# Replacements in an antibody Fv against Leptospira FliN/FliY

The target is the flagellar motor switch protein FliN/FliY from Leptospira.

Target sequence: MAKFSDVELDVTVVLGRGKIPLSTLESASIDTVLELDTEYIEPVLILVNGIPKFEGEVVTIGNKFGVKITNEC

Starting Fv, with heavy (HC) and light (LC) chains each numbered sequentially: VH: EVQLVQSGAEVKKPGASVKVSCKASGYTFTDYGMSWVRQAPGQRLEWMGYIIPDSGDTKYNEKFTGRVTITRDTSASTAYMELSSLRSEDTAVYYCARSRIKSKKPSRSAFAYWGQGTLVTVSS VL: DIQMTQSPSSLSASVGDRVTITCRASQDVVLYLNWYQQKPGKAPKLLLYYVNHSGSGVPSRFSGSGSGTDYTLTISSLQPEDFATYFCQQIFSYPLTFGGGTKVEIK

Every structure and outcome here is a computed prediction, with no lab measurement behind it.

## 1. HC K105→D / LC Y50→S

If HC K105→D / LC Y50→S is engineered into the starting Fv, the target is predicted to find it a looser partner. The first replacement reverses a charge in CDR-H3, and the second removes an aromatic ring from CDR-L2. Neither design docks reliably, so contacts cannot explain the loss. The starting Fv remains the parent, the best design so far on which each mutant is built.

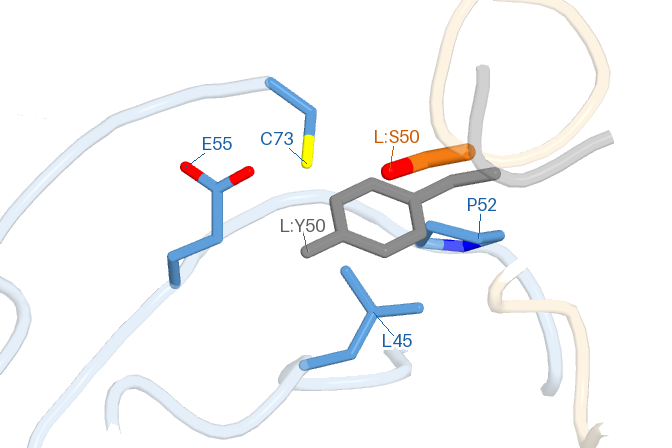
LC Y50→S is shown with the old side chain in gray, the new one in orange, and target L45, P52, E55 and C73 in blue. Dashes in these pictures mark polar contacts in a single prediction; only those that persist from model to model count as bonds in the text.

## 2. LC D28→A / LC S93→D

Applied to the parent, LC D28→A / LC S93→D is predicted to be detrimental to binding. In effect, the pair moves a negative charge from CDR-L1 to CDR-L3. The placement on the target is still uncertain, so neither acid can be assigned a partner. Both replacements are dropped.

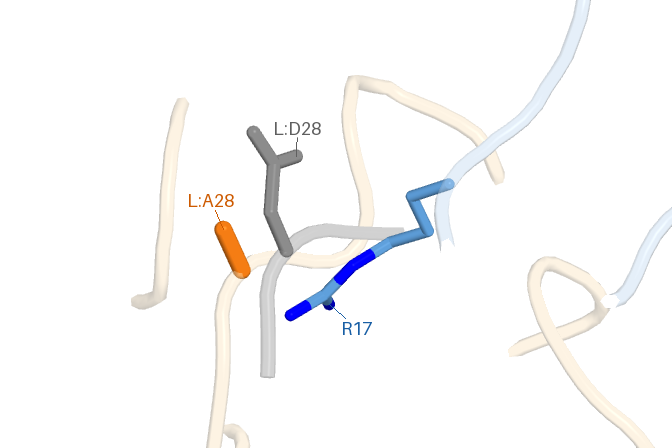
LC D28→A is shown with target R17.

## 3. LC L31→F / LC Y50→T

For LC L31→F / LC Y50→T, the computed result is a loss of binding relative to the parent. CDR-L1 gains an aromatic ring, while CDR-L2 trades one for a small polar side chain. Without a dependable complex, the cause stays open. The parent is unchanged.

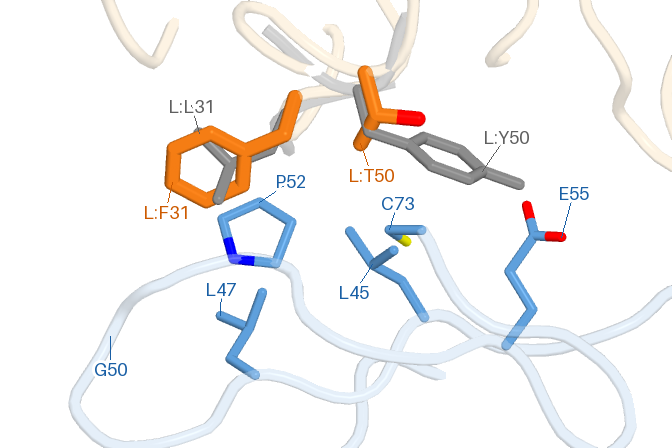
LC L31→F and LC Y50→T appear with target L45, L47, P52 and E55.

## 4. LC Y32→M / LC F92→L

For LC Y32→M / LC F92→L, predicted binding is lower. Rings in CDR-L1 and CDR-L3 give way to more flexible, nonaromatic side chains. Losing flat packing surface may matter, but there are no trustworthy contacts to check this against. The starting Fv stays the parent.

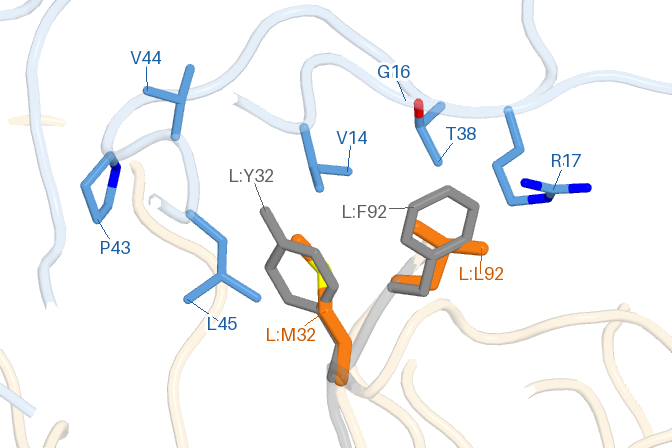
LC Y32→M and LC F92→L are drawn with target R17, T38, V44 and L45.

## 5. HC I101→N / LC F92→Y

The modelled affinity of HC I101→N / LC F92→Y, set against the parent, comes out ahead. The Fv now settles into a defined position on the target. LC Y92, in CDR-L3, rests against target T38, while HC N101, in CDR-H3, only grazes target P43, E55 and N71.

Both replacements add hydrogen-bonding groups, which plausibly suit these largely polar surroundings. They arrive together and the old contacts are unknown, so neither can take the credit alone. This mutant becomes the parent.

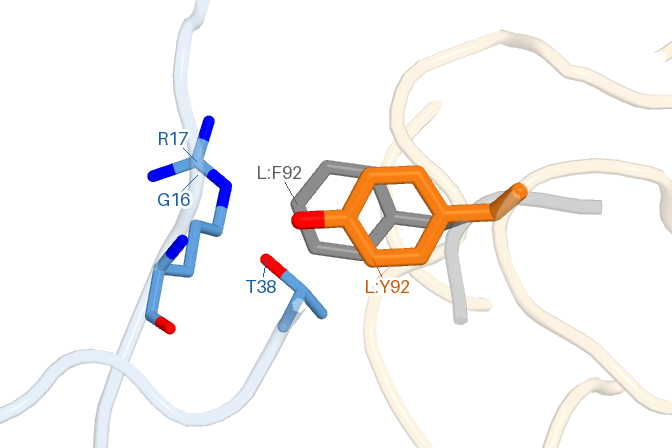
LC F92→Y is shown with target G16, R17 and T38.

## 6. LC V30→F / LC L31→Q

Versus the parent, LC V30→F / LC L31→Q is predicted to bind far worse. In the parent, these CDR-L1 neighbors cover a hydrophobic patch: LC V30 lies against target V14, and LC L31 against target L47 and P52. The mutant no longer docks convincingly. Phenylalanine may crowd the first site, or a polar amide may fit poorly on the second. Neither is kept.

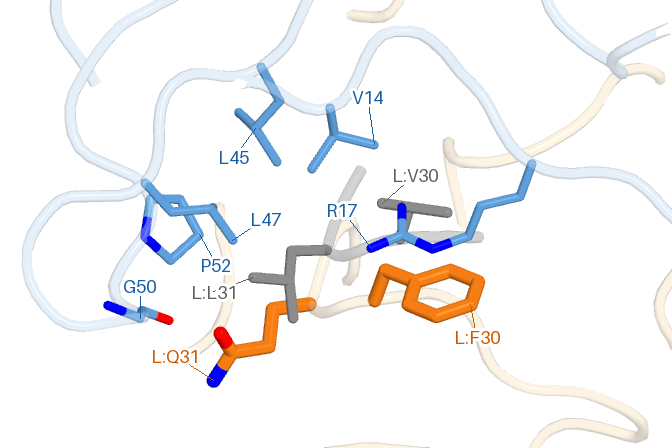
LC V30→F and LC L31→Q appear with target V14, R17, L47 and P52.

## 7. LC L31→F / LC N52→L

With LC L31→F / LC N52→L built in, the target is expected to find the Fv a tighter partner. LC F31 covers target L47 and P52 as the leucine does, but offers a broader face. In CDR-L2, LC N52 has no consistent partner, whereas LC L52 brushes target I51 and P52. Elsewhere, HC K59 gains a salt bridge to target E39, and LC Q27 and LC Y92 gain hydrogen bonds to target D37.

More nonpolar surface around target P52 may seat the whole Fv better. LC L31→F also occurs in mutant 3, which loses, so the accompanying replacement or the background seems to matter. Both replacements carry forward.

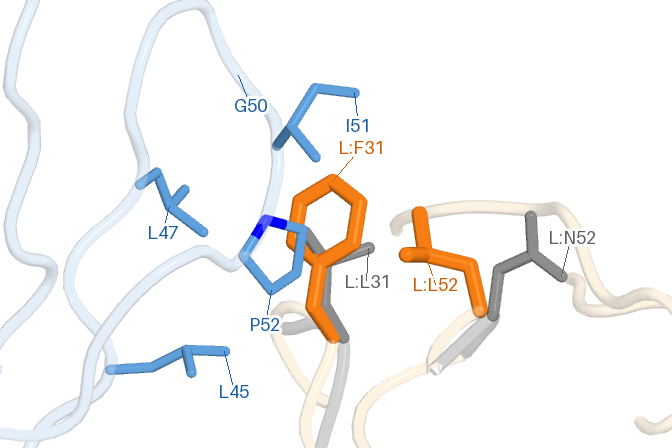
LC L31→F and LC N52→L are drawn with target L47, I51 and P52.

## 8. LC V30→I / LC H53→Y

Binding computed for LC V30→I / LC H53→Y shows a gain over the parent. LC I30 keeps the valine's contact with target V14 and also reaches target R17. In CDR-L2, LC Y53 preserves the histidine's hydrogen bond to the target P52 backbone and its contact with target C73, and adds packing against that proline. LC L52 now presses on target P52 too, while LC Y50 loses touch with it.

Modest enlargement appears to fill space at both sites while preserving their existing contacts, though the two effects cannot be separated. This mutant is the new parent.

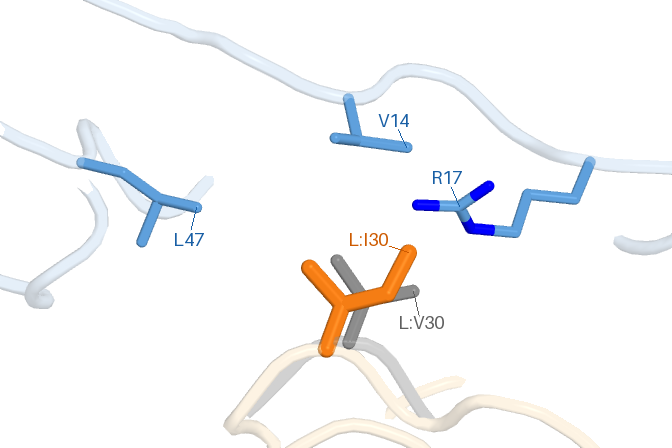
LC V30→I is shown with target V14, R17 and L47.

## 9. HC R108→Y / LC F31→K

For HC R108→Y / LC F31→K, modelled binding is much lower. In the parent, HC R108 of CDR-H3 hydrogen-bonds to the backbone of target I41 and P43, lies along that isoleucine, and pairs its own backbone with that of target E42. Tyrosine probably cannot reproduce arginine's spread of hydrogen-bond donors. Meanwhile, lysine brings a charge to where LC F31 covers target L47 and P52. Either change could explain why the mutant has no reliable placement. The parent stands.

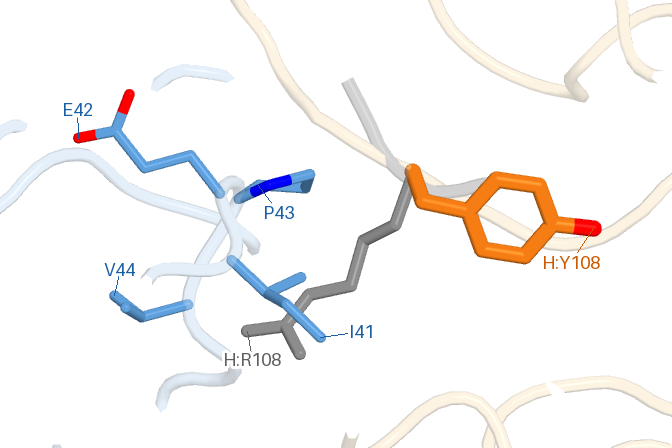
HC R108→Y appears with target I41, E42, P43 and V44.

## 10. LC Y50→I / LC Y92→D

The predicted affinity of LC Y50→I / LC Y92→D comes out far behind the parent's. LC Y50 lies against target L45, E55 and C73 and hydrogen-bonds to the glutamate. LC Y92 sits on target D37 and T38, with hydrogen bonds to that aspartate and to the target R17 backbone.

The mutant's position is too uncertain to read new contacts. Isoleucine lacks the hydroxyl, however, and an aspartate may be repelled by target D37. Both tyrosines are retained.

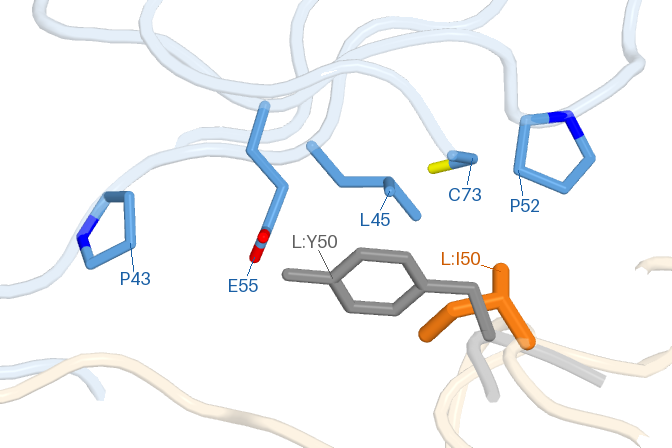
LC Y50→I is drawn with target L45, E55 and C73.

## 11. LC Y92→F / LC Y94→W

Compared with the parent, LC Y92→F / LC Y94→W is expected to bind far worse. Lacking the hydroxyl, LC F92 loses the hydrogen bonds to target D37 and the target R17 backbone, and only skims target R17, T38 and I41. The bond from LC Q27 to target D37 also disappears. Further along CDR-L3, LC W94 meets target I41 just as the tyrosine does. The lost polar network is the likelier cause, although tryptophan's bulk may contribute. The mutant is set aside.

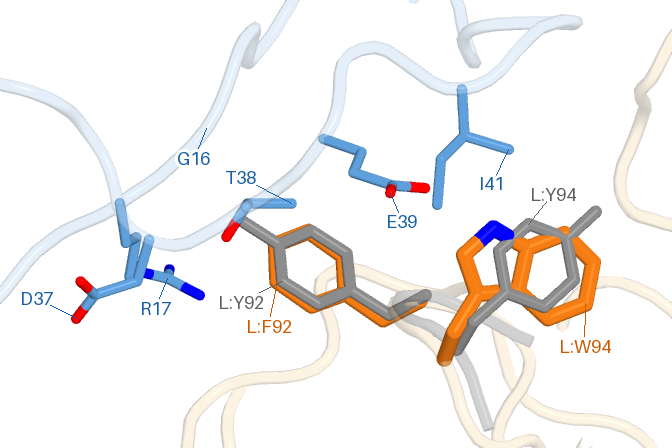
LC Y92→F and LC Y94→W are shown with target R17, D37, T38 and I41.

## 12. LC I30→V / LC Y92→F

If LC I30→V / LC Y92→F is introduced, the target is predicted to hold the Fv more loosely. Both positions revert to their starting residues. LC V30 still touches target V14 but falls short of target R17. LC F92 keeps only target T38, and LC Q27 again lets go of target D37. The loss is smaller than in mutant 11, which suggests that the replacement paired with LC Y92→F influences its size. The parent is kept.

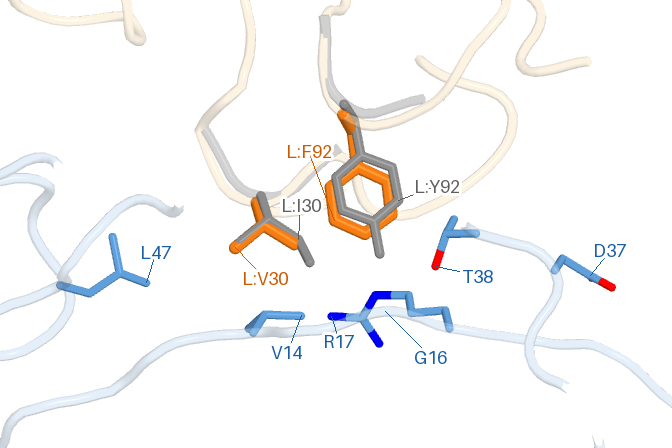
LC I30→V and LC Y92→F appear with target V14, R17, D37 and T38.

## 13. LC Y92→F / LC Y94→F

Applied to the parent, LC Y92→F / LC Y94→F is predicted to be strongly detrimental to binding. Only hydroxyls are removed, and both rings still pack: LC F92 against target R17 and T38, and LC F94 against target I41. The hydrogen bonds of LC Y92 are gone, as is the one between LC Q27 and target D37. Ring packing alone thus seems insufficient here, though a role for the LC Y94 hydroxyl cannot be excluded. Neither replacement carries forward.

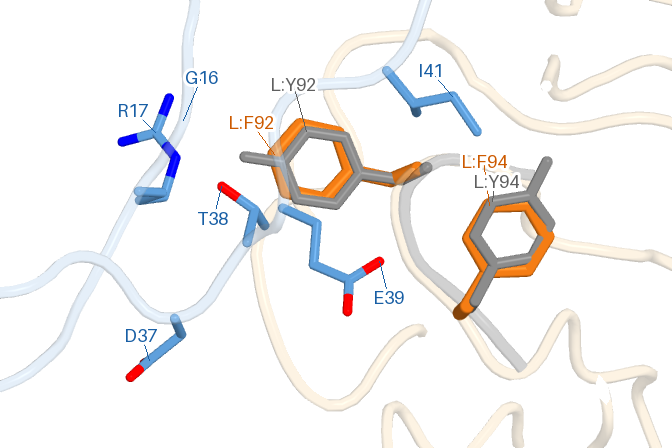
LC Y92→F and LC Y94→F are drawn with target R17, D37, T38 and I41.

## 14. LC F31→K / LC Y53→H

For LC F31→K / LC Y53→H, the computed result is a large loss of binding relative to the parent. LC K31 stays on target P52 and gains a hydrogen bond to the target G50 backbone, but gives up target L47. LC H53 keeps its backbone hydrogen bond and its contact with target C73. Both it and LC L52 stop packing against target P52, while LC Y50 returns there.

The new hydrogen bond apparently cannot make up for the lost hydrophobic cover. This agrees with mutants 6 and 9, which also put polar residues at LC 31, though never alone. The parent stays.

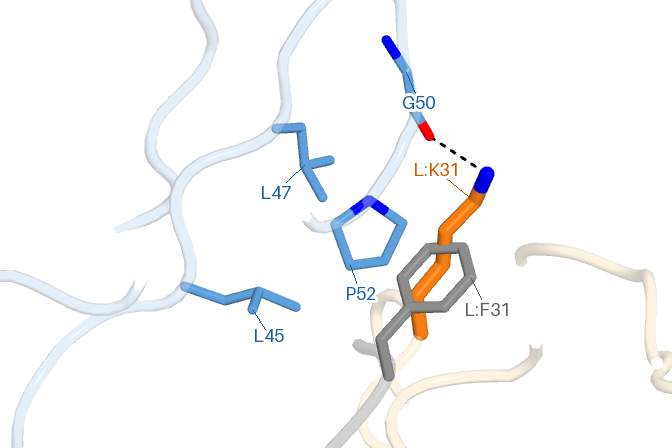
LC F31→K is shown with target L45, L47, G50 and P52.

## 15. HC N101→I / LC Y92→F

For HC N101→I / LC Y92→F, predicted binding is far lower. This pair undoes mutant 5. In the current parent, HC N101 hydrogen-bonds to target E55, whereas isoleucine instead leans on target P43. LC F92 retains only target T38, and LC Q27 loses its bond to target D37. Polar contacts seem to serve better than nonpolar packing alone, although each site's share is unresolved. The parent is retained.

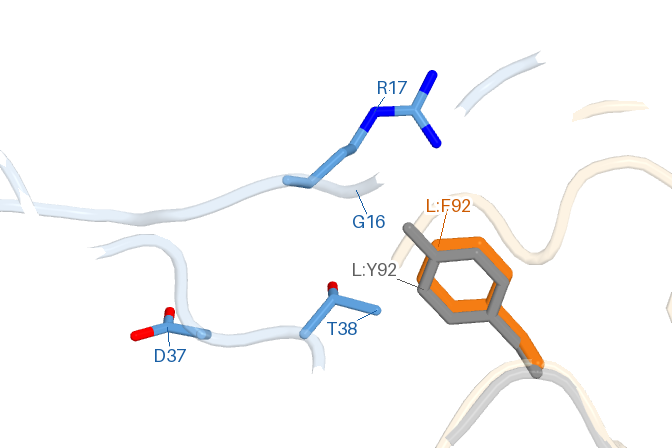
LC Y92→F appears with target G16, R17, D37 and T38.

## What the predictions favor for this target

The best design is mutant 8, which carries HC I101→N / LC V30→I / LC L31→F / LC N52→L / LC H53→Y / LC F92→Y. Its predicted binding is far better than the starting Fv's, and its modelled interface is moderately confident.

Final sequence: VH: EVQLVQSGAEVKKPGASVKVSCKASGYTFTDYGMSWVRQAPGQRLEWMGYIIPDSGDTKYNEKFTGRVTITRDTSASTAYMELSSLRSEDTAVYYCARSRNKSKKPSRSAFAYWGQGTLVTVSS VL: DIQMTQSPSSLSASVGDRVTITCRASQDVIFYLNWYQQKPGKAPKLLLYYVLYSGSGVPSRFSGSGSGTDYTLTISSLQPEDFATYFCQQIYSYPLTFGGGTKVEIK

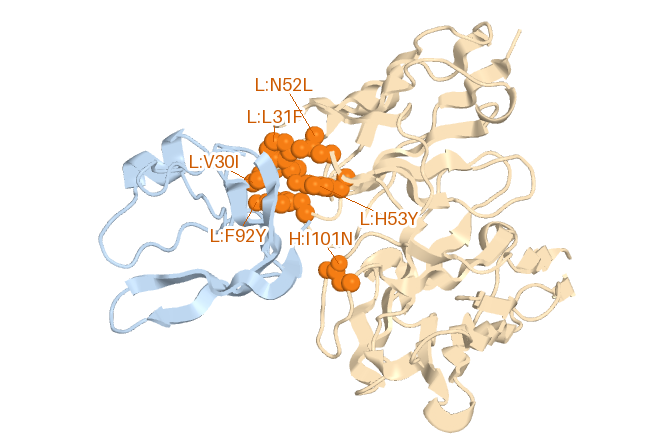
The final complex shows the target in pale blue and the Fv in pale orange, with side chains that differ from the start as orange spheres.

Every mutant pairs two replacements, so preferences at single positions are inferences. Over the target's hydrophobic surface, the predictions favor close nonpolar cover: a medium branched side chain at LC 30 for target V14, phenylalanine at LC 31 for target L47 and P52, and LC L52 and LC Y53 around the same proline. LC Y49 covers target C73, and LC Y94 covers target I41.

Where packing surface meets polar groups, they favor tyrosine, which supplies both a ring and a hydroxyl. The best-supported case is LC Y92, linking target D37 and the target R17 backbone. LC Y50 bonds similarly to target E55, and LC Y32 to the target L45 backbone.

The target's charged residues take complementary partners. HC K59 pairs with target E39, HC R100 and HC N101 with target E55, HC K105 with target E42 and E57, LC Q27 with target D37, and LC D28 with target R17. HC R108 holds the target backbone from I41 to P43. In hindsight, mutants 1 to 4 each remove a side chain that this interface uses.

The predictions disfavor mutants that remove these charges or tyrosine hydroxyls, put a polar residue at LC 31, or bring an acid next to target D37. A bulky ring at LC 30 is also suspect.